# Nanobody design against a Bacteroidales acyltransferase

Target sequence: MKGNGNAWSTLFQKIYFMTLPSSGQRTKYIVKHANLFKHIGKGLFWQPRSFPSDPEFISIGDNVYIASGVEFINHDIIPHMLKKKYHTDDFAISRGCIEIDNNVMIGAKTIVLPDVKIGRNVIIGAGSVVVKDIPDNCVAAGVPCRVVGDFNLLVDKYKKRRN

Starting nanobody, numbered sequentially along the chain: QVQLQESGGGLVQPGGSLRLSCAASGSISSIEATGWYRQTPGNQRELVATIIDDGTTQYADSLKGRFTISRENAENTVYLQMNSLKPEDTAIYYCKYVIYDDSKRLREYWGQGTQVTVSS

This is the structural model for those sequences.
């Protein structure tokens, strides 16, 4: 996608996507339109009702589960306020990539800010705000999101739940 | 640039104790987590213990309270106290630091490893 899409078609896409009633239908829609994204791997599960505003800056690896209400923010609007305050166009809007590696679960209502890489084998707790890179093989949560545990220890705990 | 200096390994009899240390030096801006891992031949490195920025610790369940991770304030040094050592604790032990280079980019630093051998 060249990124010069019709503003009306983009608005209608977001409205249409929001009306899809199930996460299964929304996931299929995202995968069908994977060409709009920087990358979409295999095994995506997408629960959010919002279609990203800047999908060309979002890269998603394999086996990624994105829970309800997760938002991806690829740019900020601080320059708009500063332009008004200082009566100048000297404040540029910039966009940052979001990269999500393989085997990641992003908990409900998490906000992912621009210029962030979430490593492989990561669980992000619900309600987190991811402001910086998250290392591989961890459980991370909070505002701001930070490491709170180890992924493999969590896996070991689940394996011991045989009953 | 960060450099890690590990020490405290060696040969010990079953039931004995060792204290591993790992000091980080260089351009250290923000430490997210530190920890100890161990590896036996033919196996992947496994977590032994971690301590995160707020002081919270986690341990592999199999250690049953025999090992304690701690850190020294302002010294950028992490310790692993290993008590009641058993032959199955024989491994190469590695420290790991997770450090942010700036406000957002992170790097993982690993020690060179120190051998711990538990035998009679």
């Amino acid at each position: 996608m060249k990124g010069n899409g019709n503003a009306w078609s983009t608005l209608f896409q977001k409205i249409y996507f929001m009306t899809l009633p199930s996460s299964g239908q929304r996931t299929k829609y995202i995968v069908k339109h994977a060409n709009l994204f920087k990358h979409i791997g295999k095994g995506l599960f997408w629960q959010p009702r919002s279609f990203p505003s800047d999908p060309e800056f979002i890269s998603i690896g394999d086996n990624v589960y994105i829970a309800s209400g997760v938002e991806f923010i690829n740019h900020d609007i601080i320059p708009h306020m500063l332009k008004k305050k200082y009566h100048t166009d000297d404040f540029a809007i910039s966009r940052g990539c979001i990269e999500i590696d393989n085997n990641v679960m992003i908990g409900a209502k998490t906000i992912v800010l621009p210029d962030v890489k979430i490593g492989r084998n990561v669980i992000i707790g619900a309600g987190s705000v991811v402001v910086k890179d998250i290392p591989d093989n961890c459980v991370a949560a909070g505002v701001p999101c930070r490491v709170v545990g180890d992924f493999n220890l969590l896996v070991d705990k689940y394996k011991k739940r045989r009953n | 640039q960060v450099q890690l200096q590990e020490s405290g390994g060696g040969l010990v009899q079953p039931g004995g104790s060792l204290r591993l240390s790992c000091a980080a030096s260089g351009s250290i801006s923000s430490i997210e987590a530190t920890g100890w891992y161990r590896q036996t031949p033919g196996n992947q490195r496994e977590l032994v213990a971690t301590i995160i920025d707020d002081g919270t610790t986690q341990y592999a369940d199999s250690l049953k309270g025999r090992f304690t991770i701690s850190r020294e304030n302002a010294e950028n040094t992490v310790y692993l106290q290993m008590n009641s050592l058993k032959p199955e604790d024989t491994a190469i032990y590695y420290c790991k630091y997770v450090i942010y280079d700036d406000s957002k980019r992170l790097r993982e630093y690993w020690g060179q490893g120190t051998q711990v051998t538990v035998s009679s």

All structures and binding outcomes here are computed predictions, and none comes from an assay.

## The CDR3 loop

What does R105→Y do in the nanobody's CDR3? The starting design is our current lead, and it has no reliable placement on the target, so R105 has no known partner.

Prediction: Trading the positive charge for an aromatic ring is predicted to diminish binding. The placement stays uncertain.

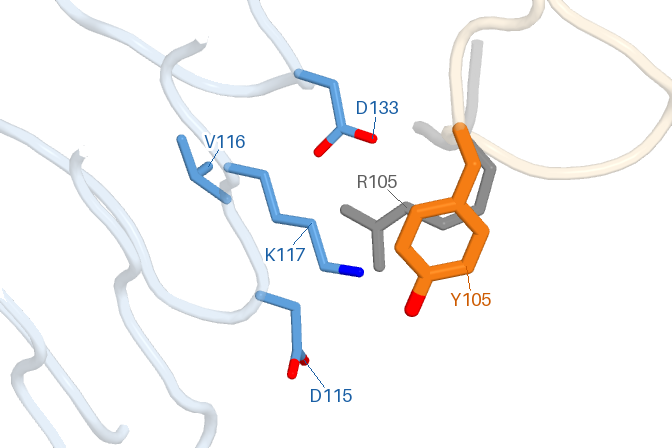
R105→Y beside target D115, K117 and D133, with the old side chain gray, the new one orange and target residues blue. Throughout, dashed lines are the polar contacts of just the one model drawn; the text follows the consensus of the predictions, so the two can differ.

How does D53→E/Y100→L/R105→K fare? It alters one CDR2 and two CDR3 residues, none with established contacts.

Prediction: This candidate comes out behind in the prediction. Both charges are preserved and a ring is lost, but no dependable interface emerges to explain the result.

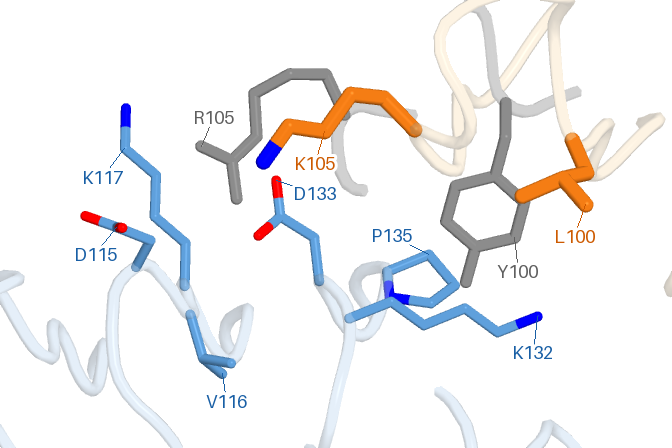
R105→K and Y100→L near target D115, K132, D133 and P135.

What about K104→R/E108→H, at two CDR3 positions with no defined partners?

Prediction: The pair, which keeps a positive charge and removes a negative one, is predicted to be deleterious. The nanobody remains unsettled.

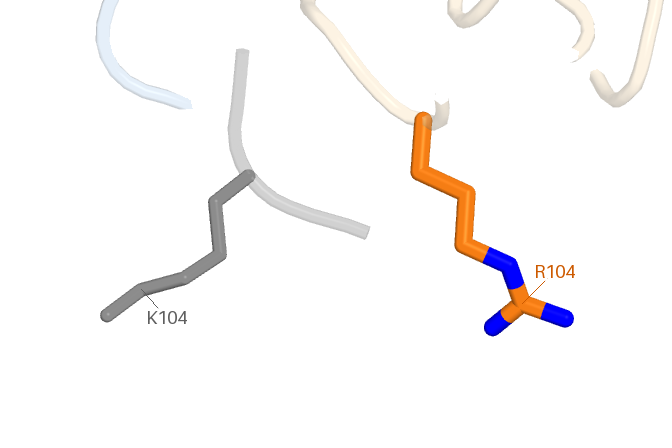
K104→R, with the old binder overlaid on the new pose and no target residue close enough to draw.

How does the target respond to D53→E/V98→P/L106→R? The old residues have no assignable contacts.

Prediction: These mutations are predicted to be damaging. Proline restricts the backbone and arginine replaces a hydrophobic group with a charge, but neither can be singled out.

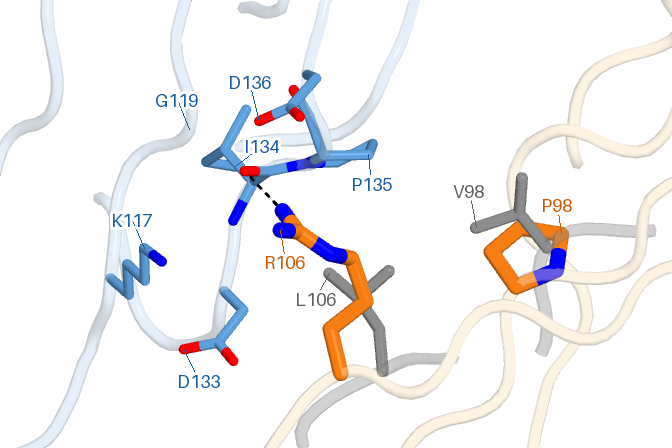
L106→R and V98→P near target K117, D133, P135 and D136.

What happens with R105→K/L106→H, which changes two neighbors whose partners are unknown?

Prediction: The shorter basic side chain and polar ring together are predicted to diminish binding, and the docking is still ambiguous.

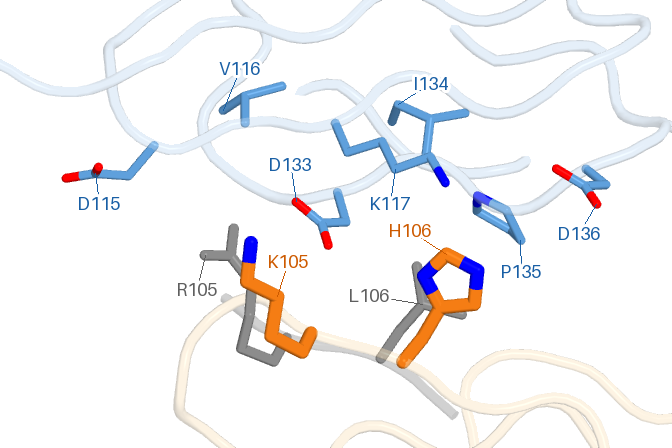
L106→H and R105→K near target D115, D133 and P135.

What is the effect of K104→Y/E108→K? Neither original charge has an identified counterpart on the target.

Prediction: An aromatic at 104 with a reversed charge at 108 comes out behind in the prediction, with no trustworthy contacts to say why.

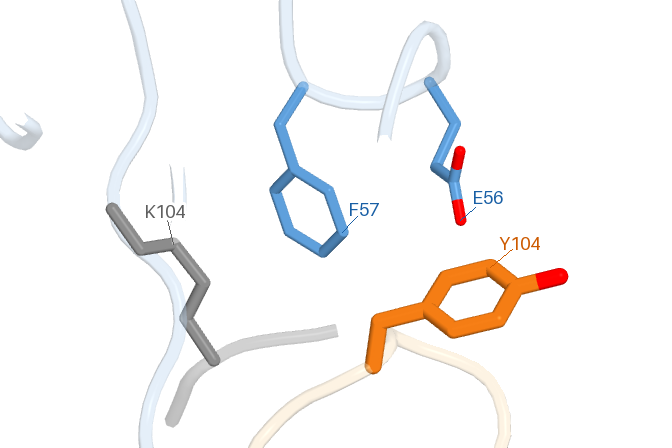
K104→Y near target E56 and F57, with the old binder overlaid on the new pose.

What does Y100→S do alone? What the tyrosine touches is unresolved.

Prediction: Shrinking it is predicted to be deleterious. The ring may offer useful surface, although neither version docks convincingly.

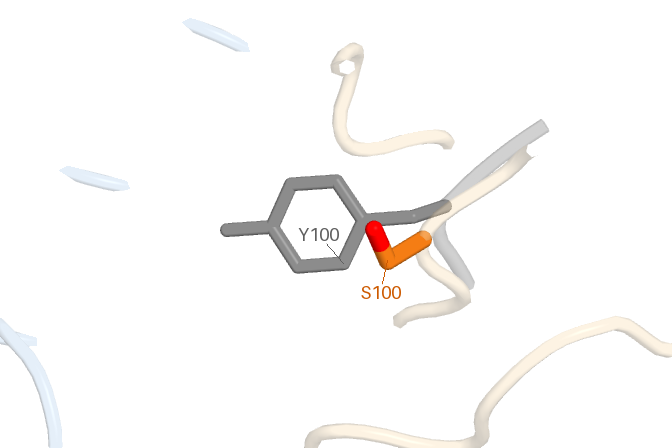
Y100→S, with the old binder overlaid on the new pose and no target residue within drawing range.

How about K104→D/E108→H, again at positions without known contacts?

Prediction: This combination, which makes 104 acidic, is predicted to be damaging. No clear binding site emerges.

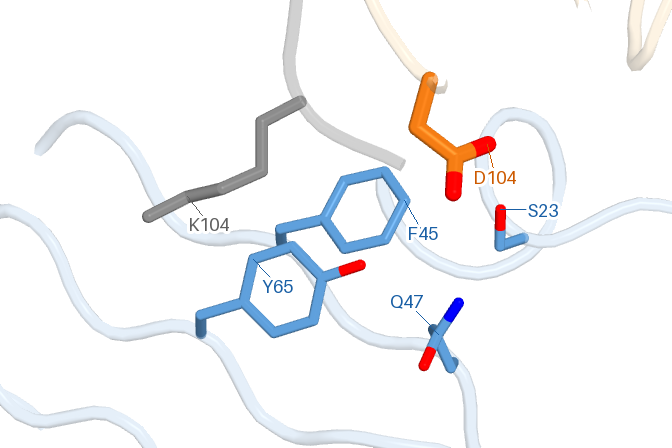
K104→D near target S23, F45, Q47 and Y65, with the old binder overlaid on the new pose.

What does K104→R do by itself? The lysine has no defined partner.

Prediction: Arginine offers more hydrogen-bond donors with the same charge, yet it comes out behind in the prediction and leaves the placement unresolved.

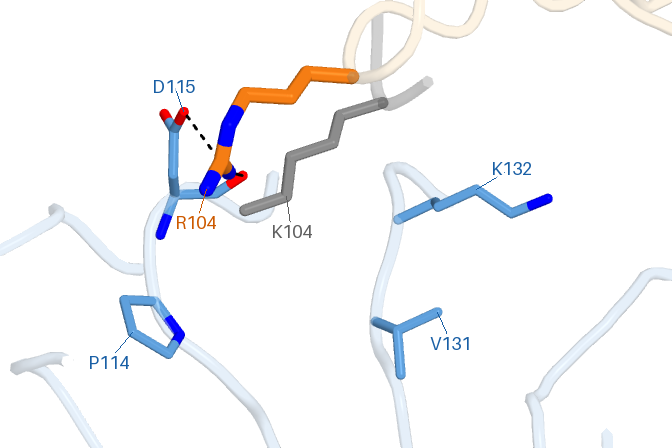
K104→R near target D115, V131 and K132.

How does Y100→N/K104→R compare? Neither old side chain can be assigned a contact.

Prediction: Pairing the arginine with a small amide is predicted to diminish binding. The nanobody again finds no reliable position.

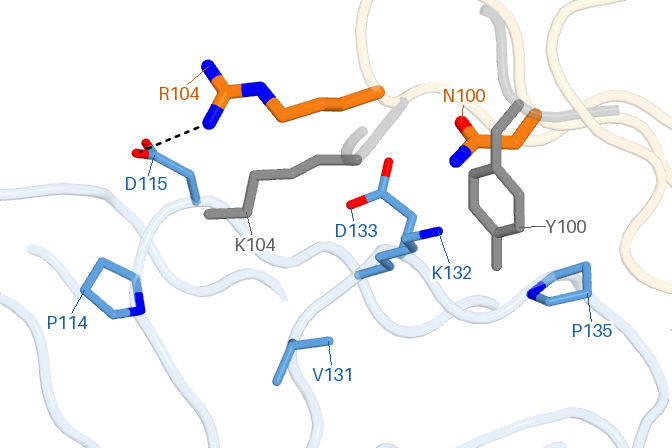
K104→R and Y100→N near target D115, K132 and D133.

And K104→R/L106→V? The lysine and leucine likewise lack established partners.

Prediction: The pair is predicted to boost binding greatly and becomes the current lead, now with a well-defined placement. R104 lies against target D115 and K132, forming a salt bridge with D115 and a hydrogen bond to the backbone of target V131. V106 rests on target D133 and P135.

Since K104→R alone fell behind, valine makes the difference in this background, though it is never tried without the arginine. Its compact, branched side chain may let the loop sit closer to the target than leucine does.

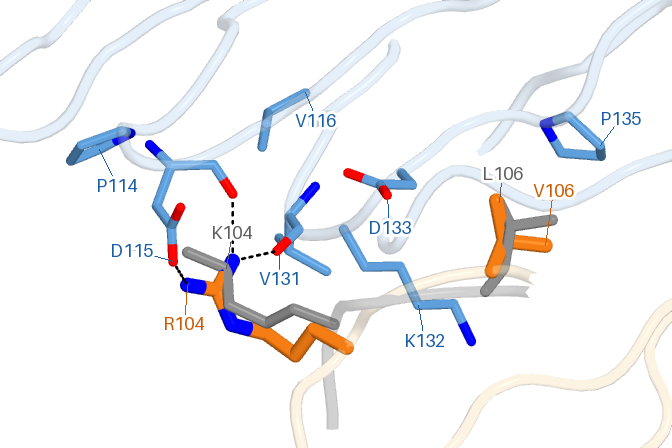
K104→R and L106→V near target D115, V131, K132, D133 and P135.

## CDR3 and the surface around target D115 and D133

What follows from V98→A/Y100→W/R104→E? In the current lead, V98 touches target P135. Y100 lies against target K132 and D133 and hydrogen-bonds to the D133 backbone, while R104 pairs with target D115.

Prediction: The trio is predicted to be severely damaging, and the defined placement disappears. Glutamate could repel D115, alanine offers less surface to P135, and tryptophan lacks the tyrosine hydroxyl. Their individual shares are unknown.

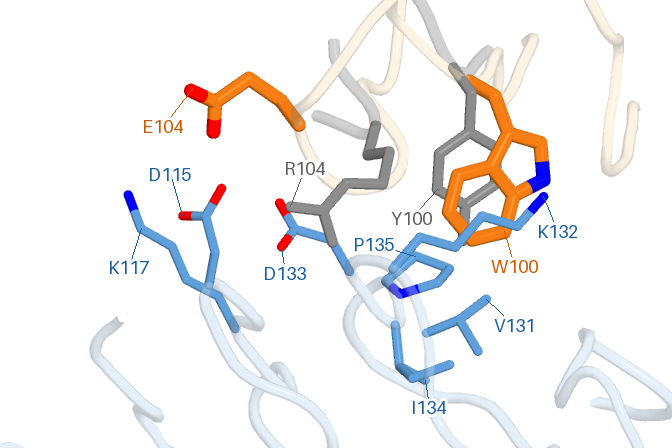
R104→E and Y100→W near target D115, K132 and D133, with the variant overlaid on the earlier design's pose.

What does R104→H/R105→A do? Both arginines form salt bridges with target D115, and R105 also bridges to target D133 and hydrogen-bonds to the D115 backbone.

Prediction: This candidate comes out far behind in the prediction, with no dependable docking, so both arginines stay. Alanine and a mostly neutral histidine probably cannot satisfy the two aspartates.

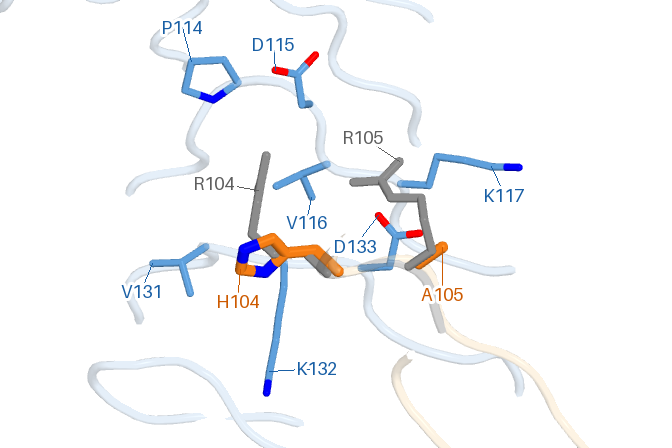
R104→H and R105→A near target D115, K117 and D133.

## CDR1, CDR2 and the target strand from R146 to D150

What happens with E32→I in CDR1? The glutamate touches target V147 and hydrogen-bonds to its backbone.

Prediction: The mutation is predicted to be beneficial and joins the current lead. I32 gives up the hydrogen bond but contacts both target P135 and V147, and nanobody D54 gains a salt bridge with target R146. A hydrocarbon side chain likely suits these nonpolar residues better than a charge that must shed water to approach them.

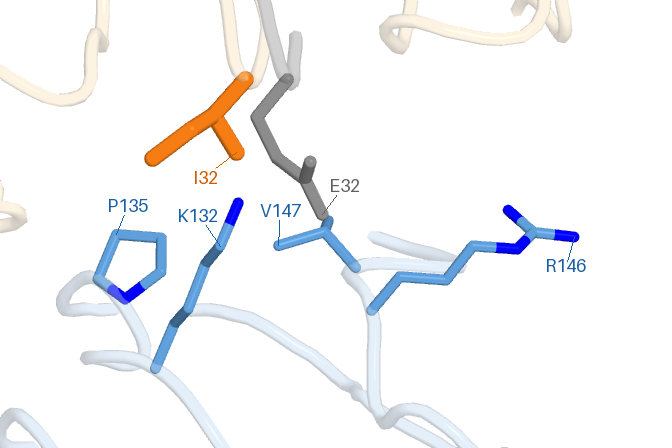
E32→I among target K132, P135, R146 and V147.

How does I28→V/Q58→L fare? I28 in CDR1 makes no lasting target contact. Q58 in CDR2 touches target G149 and L153 and hydrogen-bonds to the backbone of target D150.

Prediction: The pair comes out ahead in the prediction, and both mutations are carried forward. V28 makes no lasting contact either, L58 keeps only G149, and nanobody R104 loses its salt bridge with target D115. The contacts do not explain the gain, and neither mutation is tested alone.

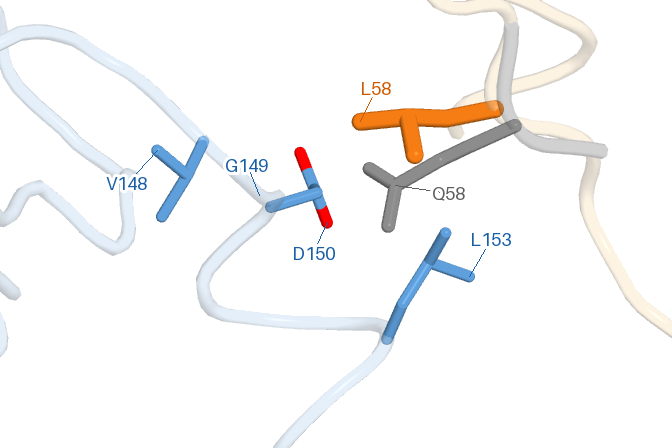
Q58→L beside target V148, G149, D150 and L153.

What about A33→F/T34→V/I52→L? A33 and T34 in CDR1 do not consistently reach the target, while I52 in CDR2 sits against target V147 and V148.

Prediction: Together they are predicted to be advantageous, giving a new current lead. F33 reaches target P135, L52 keeps both valine contacts, and V34 has no regular partner. Aromatic rings often pair well with proline, so F33 is a plausible contributor, but the gain belongs to the set.

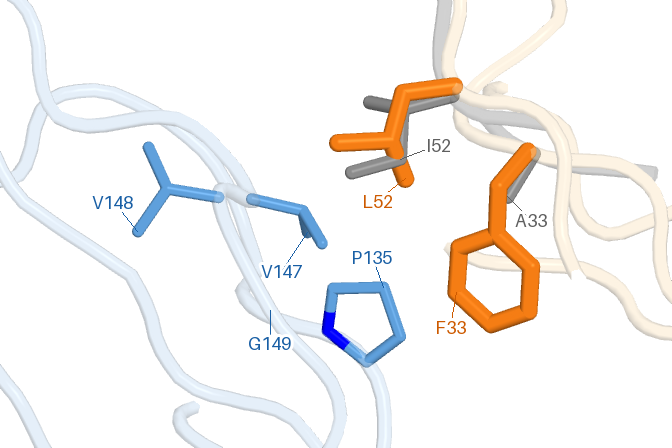
I52→L and A33→F near target P135, V147, V148 and G149.

## The whole interface

The best design overall carries I28→V/E32→I/A33→F/T34→V/I52→L/Q58→L/K104→R/L106→V. It is predicted to bind far better than the start, with a confidently modelled interface.

Final sequence: QVQLQESGGGLVQPGGSLRLSCAASGSVSSIIFVGWYRQTPGNQRELVATILDDGTTLYADSLKGRFTISRENAENTVYLQMNSLKPEDTAIYYCKYVIYDDSRRVREYWGQGTQVTVSS

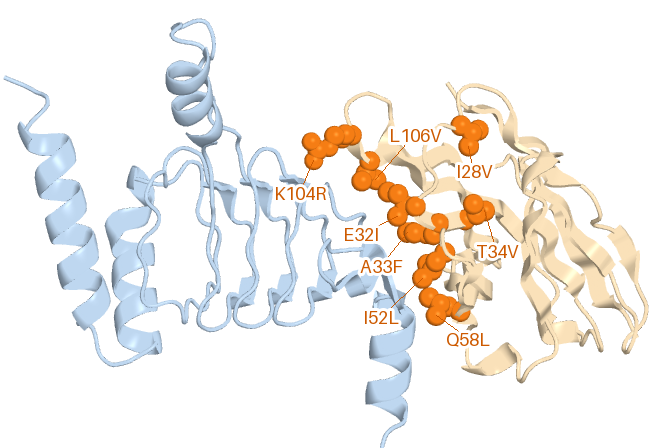
The final complex, with the target pale blue, the nanobody pale orange and the side chains that differ from the start as orange spheres.

## What this target wants

The predictions favor nonpolar side chains around target P135, supplied by nanobody I32, F33, V98 and V106. Compact valine suits position 106, where it also makes a backbone hydrogen bond to target D133. Along the target strand, nanobody I32 covers V147, L52 meets V147 and V148, and L58 meets G149.

At the acidic patch, the predictions favor arginine at nanobody position 105, bridging target D115 and D133. They also favor tyrosine at 100, lying against target K132 and D133 and hydrogen-bonding to the D133 backbone. R104 arrives with the large predicted gain but holds no steady contact in the final model.

The framework takes part too, though it is never varied. Nanobody L47 touches target D150 and L153, and nanobody D61 forms a salt bridge with target K160.

The predictions argue against glutamate at 32, removing both CDR3 arginines, and replacing Y100 or R105, although much of that evidence comes from combined mutations or uncertain placements. Two like-charge pairings remain, nanobody R105 near target K117 and nanobody E108 near target D136, and their cost is unknown.